User: The target is a FAS1-like dehydratase domain-containing protein from Bacillaceae, possibly just one domain of it. The binder is a nanobody, numbered sequentially rather than by an antibody scheme.

Target: MELLVGLKTEEIEVTVTEEMIQTYLKAIGEISSIGEGEAPITFLMTFWQKIKIPWLQCYEGFIHGEQMFELREPICAGSSYLCSISLTKRTRKRNLEFLVHTLTISNEGKLIGKATSTLIRKIA

Starting binder: DVQLVESGGGSVQAGGSLRLSCAASGRTVRIFFMAWFRQAPGKEREFVVAINTIGGSTSYADSVKGRFTISVDNAKDTVYLQMNSLKPEDTAVYYCAALGFDFGPPKLTKYWGLGTQVTVSS

In silico complex, binder last:
């Protein structure tokens, strides 16, 4: 698949359960005592794990660079979200290529949040 | 593979200071949380301190508040633990732990270091 800005995965629906949130909070609590009853903004990356990206089947050679998050409303147990990942920016500088992907989650047509990841690789 | 590498452990008299560091090796991972745990002989591993590298929020165990300070250098993917006013009860193996997102495959993953010894003599 040719790598063009604007590529977008199929949208998937994810229903967030209390168990999913507690599993994430438990993982944080095993590393820290920061966990609370509300999922931190980094919980958005758990949605990334559920989405198949046709043009990015192999991550070998990539470095995870900048990571940005935007959350407009809390993520709630019992709610369902439509999720997709888009290739939103592609730049080259010297022998490096920067691929920026944005995960977007929405509920009933309303943007809830975004996670934007920069992946960096060497090019010949 | 990603490996956390601790350094800075050693022996010090009570009242002294040590600075631990923990560096992540591995280029495909973005670390979201980093923490220090410690384990004294014959005791369970206990939480010391953590930092959320995205927003900088910190959490300290009550036993170390005011004496220990965690910081992060994102440019070096390194976390530091400044330990001041050390007490004999701080003697333990100190472990670095991290939670990050690994893109090969995309997955939230926990990492543990091998530990560094801190010994505080009276």
């Amino acid at each position: 698949m040719e790598l063009l800005v604007g590529l977008k995965t199929e949208e998937i629906e994810v229903t967030v359960t209390e168990e999913m949130i507690q599993t994430y909070l438990k993982a944080i609590g095993e590393i820290s005592s920061i966990g609370e009853g509300e999922a931190p903004i980094t919980f958005l990356m758990t949605f990334w794990q559920k989405i198949k990206i046709p043009w990015l089947q192999c991550y070998e050679g990539f470095i995870h660079g900048e990571q940005m998050f935007e959350l407009r409303e809390p993520i709630c147990a019992g709610s369902s979200y439509l999720c997709s990942i888009s290739l939103t920016k592609r730049t080259r500088k010297r022998n490096l290529e920067f691929l920026v992907h944005t995960l977007t989650i929405s509920n009933e047509g309303k943007l809830i949040g975004k996670a934007t990841s920069t992946l960096i690789r060497k090019i010949a | 593979d990603v490996q956390l590498v601790e350094s800075g452990g050693g022996s010090v008299q009570a009242g002294g200071s040590l600075r631990l560091s923990c560096a992540a090796s591995g280029r495909t991972v973005r670390i979201f949380f980093m923490a220090w745990f410690r384990q004294a002989p014959g005791k369970e591993r206990e939480f010391v301190v953590a930092i959320n590298t995205i927003g900088g929020s910190t959490s300290y165990a009550d036993s170390v508040k005011g004496r220990f300070t965690i910081s992060v250098d994102n440019a070096k993917d390194t976390v530091y633990l400044q330990m001041n006013s050390l007490k004999p009860e701080d003697t333990a193996v100190y472990y670095c732990a991290a939670l990050g997102f690994d893109f090969g495959p995309p997955k939230l993953t926990k990492y543990w270091g091998l530990g560094t010894q801190v010994t505080v003599s009276s």

What does the site look like?

Model: It combines helical residues, including target Y24, I28, I31, M45 and W48, with strand residues such as H64, F69 and L119 and loop residues such as S33 and Y59. All structures and binding outcomes here are computational predictions, not measurements.

User: Each candidate makes replacements in the running best, initially the starting binder. Up, down or flat: how does R30K+K107Q affect binding?

Model: Down, by prediction. In CDR1, R30 rests against target H64, while K107 in CDR3 only grazes target Q49. The candidate cannot be placed reliably, so its contacts offer no explanation.

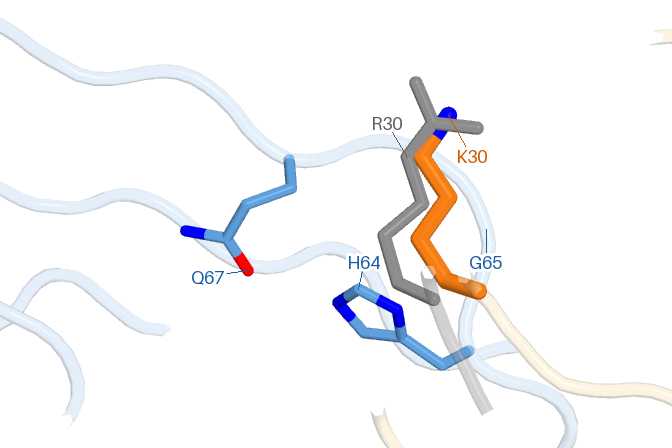
R30K near target H64 and Q67, with the old side chain gray, the new one orange and target residues blue. Throughout, dashed lines are the polar contacts of just the one model drawn; the text counts only contacts that most of the models share.

User: How does R30Q+F33I+F103L compare with the running best?

Model: It is predicted to bind more weakly. Binder F33 in CDR1 meets target I28, I34 and P40, and F103 in CDR3 lies among target M45, W48, Y59, H64 and L119. Smaller side chains may fill these spaces poorly, but the new pose is uncertain.

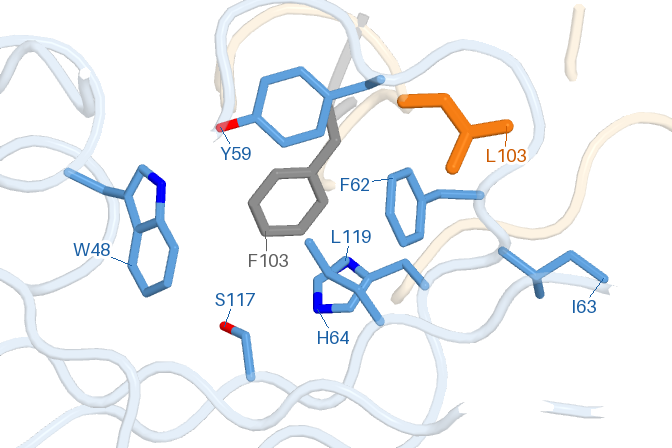
F103L with target W48, Y59, H64 and L119.

User: Does I54L+S57G+G104K bind more tightly?

Model: No, predicted binding is weaker. In CDR2, I54 touches target F69 and S57 skims target I34, while binder G104 brushes target Y59. Lysine may be awkward in place of flexible glycine, though no dependable structure shows this.

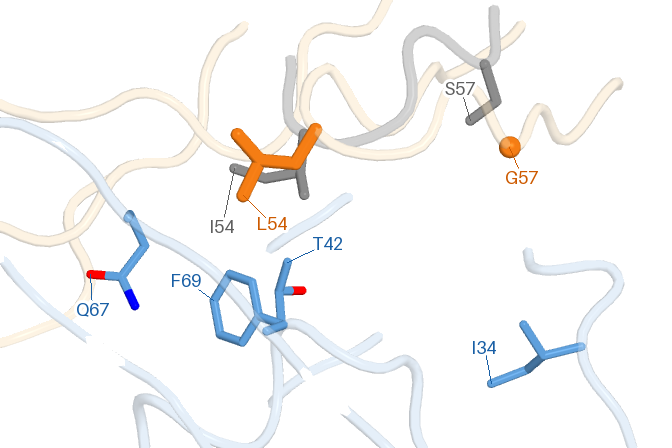
I54L+S57G with target I34 and F69.

User: What's the likely effect of R30Q+F101S+P106S?

Model: Likely a loss in predicted binding. In CDR3, F101 covers target M45, W48 and Q49, and P106 meets target W48 and Y59. Small, polar serines plausibly give up that hydrophobic contact, although the candidate's placement is unresolved.

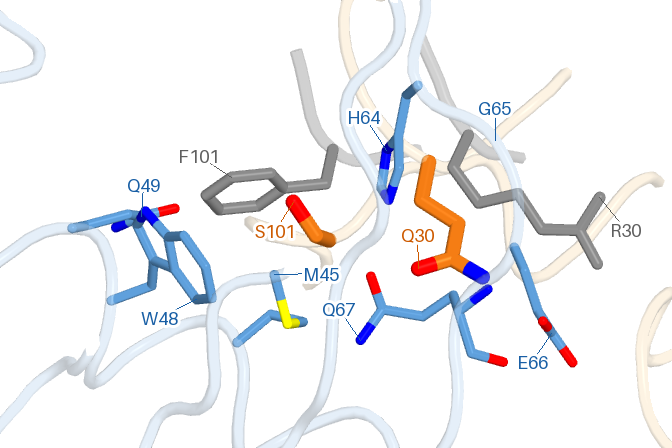
F101S+R30Q laid onto the earlier design's pose, with target M45, W48 and H64.

User: Up, down or flat for F33Y+I51L+P106L?

Model: Up in the prediction, making this the running best. Binder Y33 keeps contact with target I28, reaches Y24 and hydrogen-bonds to T42, which phenylalanine's side chain cannot do. L51 in CDR2 has no consistent target contact, L106 touches only target Y59, and binder L108 loses its backbone hydrogen bond to target Q49. The tyrosine may help, but its effect is not isolated.

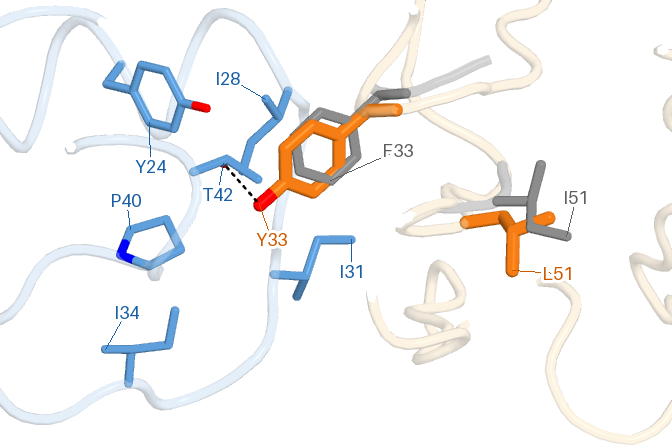
F33Y+I51L with target Y24, I28 and T42.

User: Describe how R27Y+R30Q+F103L binds relative to the running best.

Model: Much more weakly, according to the prediction. In CDR1, R27 grazes target I63 and H64, and R30 lies against target H64 and Q67. Losing the F103 ring beside target W48 is again a suspect, but no trustworthy pose emerges to test that.

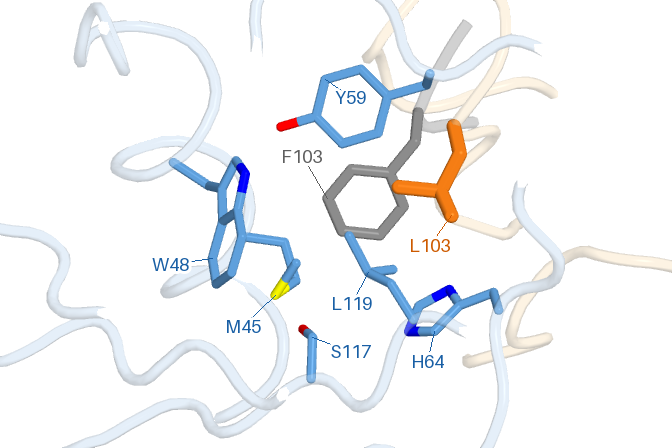
F103L with target M45, W48, Y59 and H64.

User: Is F32Y+L99F+L108I a tighter binder?

Model: No, it is modelled as weaker. Binder Y32 in CDR1 keeps target T42, M45 and F69 but loses Q67. In CDR3, F99 adds target A27 to leucine's Y24 and I28, and I108 retains target Y24 and T46. These modest shifts do not clearly explain the decline.

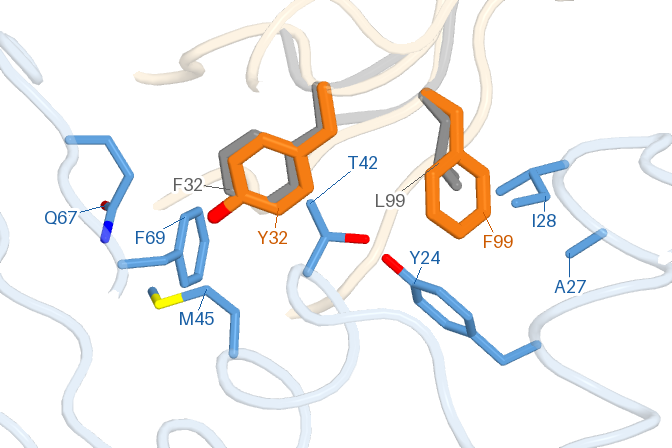
F32Y+L99F with target Y24, A27, I28, M45 and Q67.

User: What is L99W+F101Y+L106H likely to do?

Model: A large loss in binding is predicted. The original side chains all make nonpolar contacts: L99 with target Y24 and I28, F101 with target M45 and W48, and L106 with target Y59. Added bulk and polarity may fit badly, though the resulting arrangement is unclear.

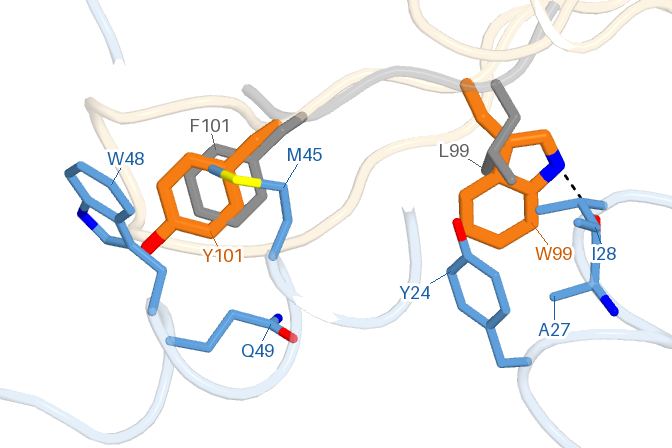
F101Y+L99W with target Y24, I28, M45 and W48.

User: Does R30K+L99V+L106P send binding up, down or nowhere?

Model: Down, as computed. It alters the side chains facing target H64 and Q67, Y24 and I28, and Y59, respectively. Restoring proline undoes part of the earlier successful combination, but with no reliable pose the cause stays open.

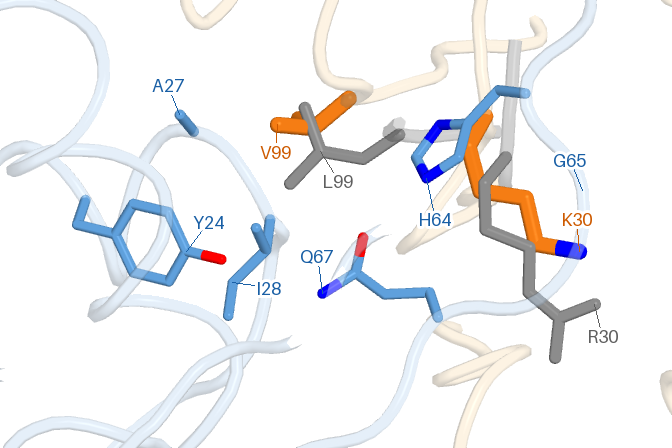
R30K+L99V with target Y24, I28, H64 and Q67.

User: How does T28S+L99V measure up against the running best?

Model: It is expected to bind about equally, so the running best stays. Binder S28 in CDR1 skims target H64, as threonine does. V99 keeps target I28 and loses Y24, while binder A50 picks up target I31. A smaller aliphatic residue seems tolerable at 99.

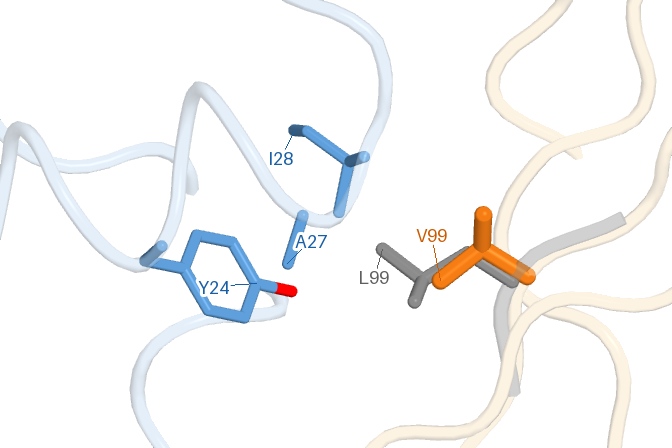
L99V with target Y24, A27 and I28.

User: Does R30L+F103Y tighten binding?

Model: Yes, in the prediction, and it becomes the running best. Binder L30 keeps target H64 and Q67 and adds M45 and F69, nonpolar partners that should suit leucine, although binder F32 loses F69. Y103 retains phenylalanine's neighbours and hydrogen-bonds to target S117. Either replacement could contribute.

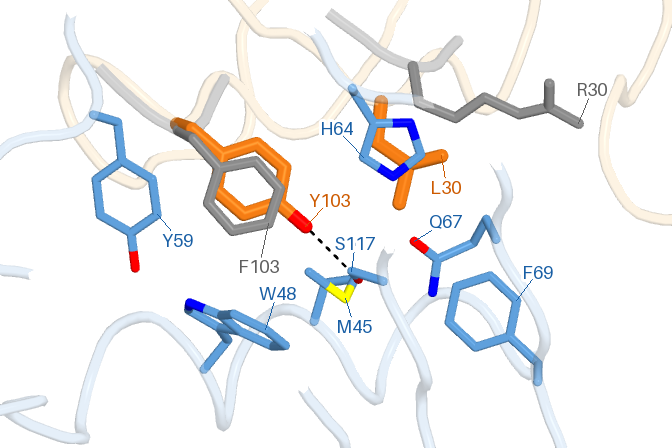
F103Y+R30L with target M45, H64, F69 and S117.

User: What's the likely effect of T28S+L99V+Y103F?

Model: Likely a gain in predicted binding, and all three carry forward. Binder S28 loses threonine's hydrogen bond to the target F62 backbone, and V99 touches target I28 and I31 as leucine does. F103 still meets target S117 without a hydrogen bond, so that bond appears dispensable. Elsewhere, the binder L106 backbone bonds to target Q49, and binder A97 and W112 reach target I31 and E30, respectively. T28S+L99V is neutral on the earlier background, so the gain may come from Y103F or from the new context.

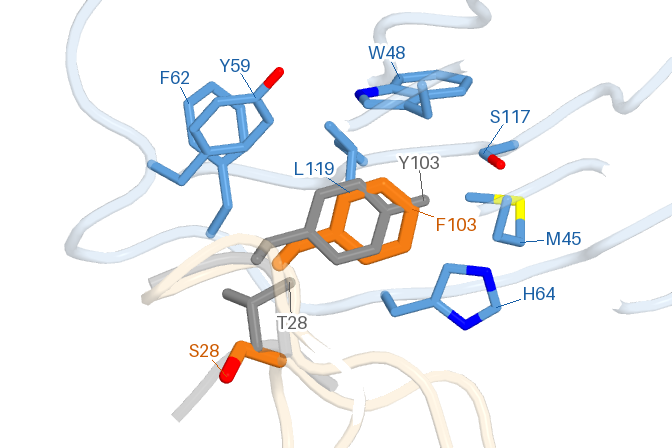
Y103F+T28S with target W48, F62, H64 and S117.

User: Up, down or flat with Y33A+L106Q?

Model: Down, the prediction says. Binder Y33, by now against target S32 and I34, becomes an alanine touching target I28. Q106 loses leucine's contact with target Y59 and the backbone bond to Q49, keeping only glancing contacts. Removing a ring and a hydrophobic side chain plausibly loosens both loops.

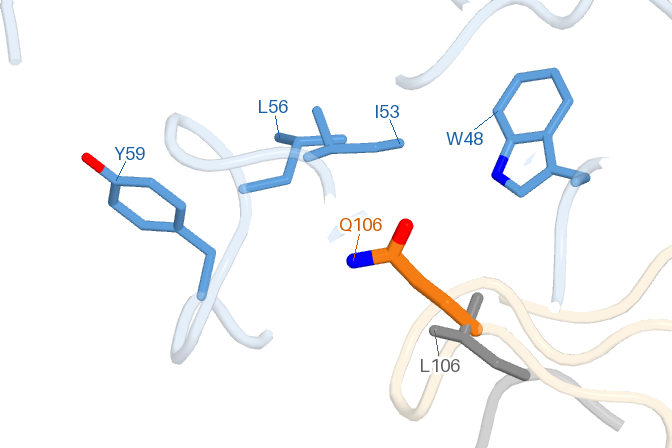
L106Q with target W48, I53, L56 and Y59.

User: Describe F32V+L106F against the running best.

Model: It is predicted to bind far more weakly, in a shifted pose. Binder V32 keeps target T42 but loses M45. F106 leaves target Q49 and Y59 for M45, W48 and H64, the neighbours of binder F103, and binder R27 loses its backbone bond to target H64. The new ring may compete for occupied space, though the smaller valine could also matter.

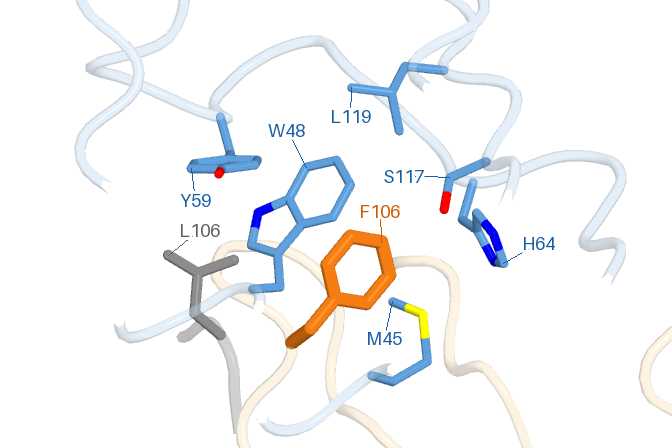
L106F with target M45, W48, Y59 and H64.

User: Does A50N+L108F bind more tightly?

Model: Yes, as modelled, so it becomes the running best. In CDR2, A50 simply touches target S32, whereas N50 hydrogen-bonds to S33 and the backbone of target I31 and S32. F108 keeps target Y24, gives up I28 and gains M45, T46 and Q49. An amide suits exposed backbone and a ring can cover more helical surface, so both may help.

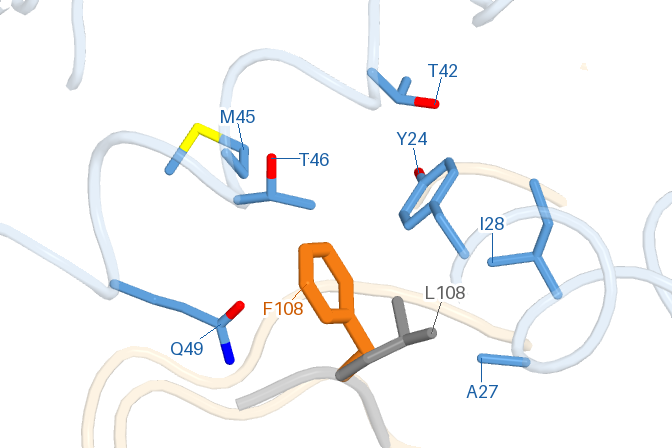
L108F with target Y24, M45, T46 and Q49.

User: What's the likely effect of L30K+K107Q+T109S?

Model: Likely a loss in predicted binding, so it is not kept. Binder K30 retains target H64 and Q67 but loses M45 and F69. In CDR3, position 107 still only brushes target Q49, and 109 remains without a lasting contact. Losing leucine's nonpolar contacts is the most plausible cause, although binder F108 also loses target Q49.

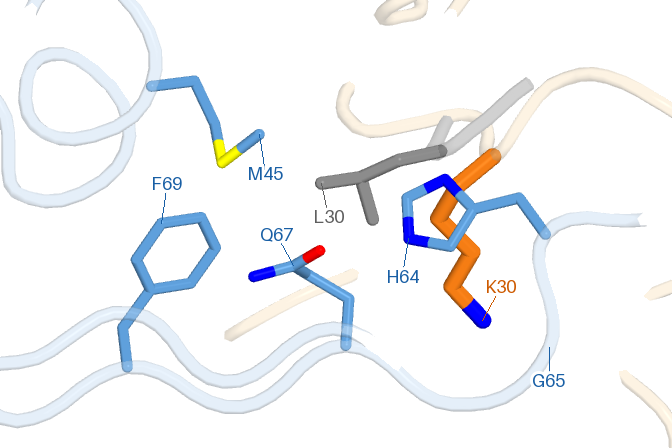
L30K with target M45, H64, Q67 and F69.

User: Which design is best overall?

Model: The one carrying T28S+R30L+F33Y+A50N+I51L+L99V+P106L+L108F, with phenylalanine restored at 103. It is predicted to bind far better than the start, with a confidently modelled interface.

Final binder: DVQLVESGGGSVQAGGSLRLSCAASGRSVLIFYMAWFRQAPGKEREFVVNLNTIGGSTSYADSVKGRFTISVDNAKDTVYLQMNSLKPEDTAVYYCAAVGFDFGPLKFTKYWGLGTQVTVSS

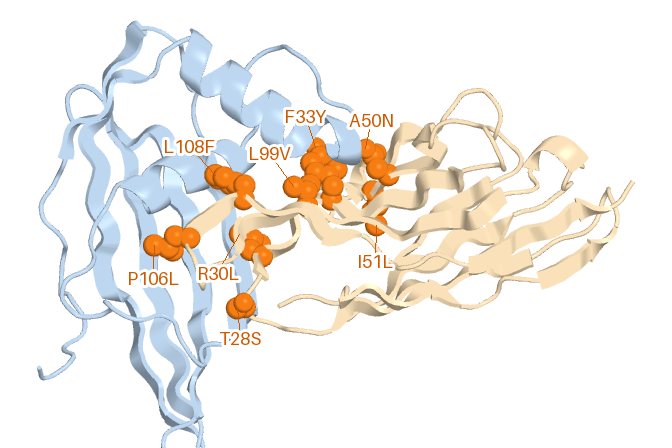
The final complex, with the target pale blue, the binder pale orange and side chains differing from the start as orange spheres.

User: What does this target want from a binder?

Model: The predictions favor hydrophobic coverage around target M45 and W48, supplied by binder F101, an aromatic ring at 103, and F108, which extends to target Y24. Binder F32 meets target T42 and M45, while leucine at 30 bridges target M45, H64 and F69. Moderate aliphatic side chains suit binder 99, against target I28 and I31, and 106, against target Y59. Y33 is retained beside target S32.

Polar contacts complete the modelled interface: binder N50 with target I31 through S33, the binder R27 and L106 backbones with target H64 and Q49, and a salt bridge from binder K110 to target E30.

The predictions disfavor candidates with lysine or glutamine at binder 30, large rings at 99, polar or aromatic residues at 106, or no ring at 32, 33, 101 or 103. Because every candidate combines replacements, these preferences remain inferences.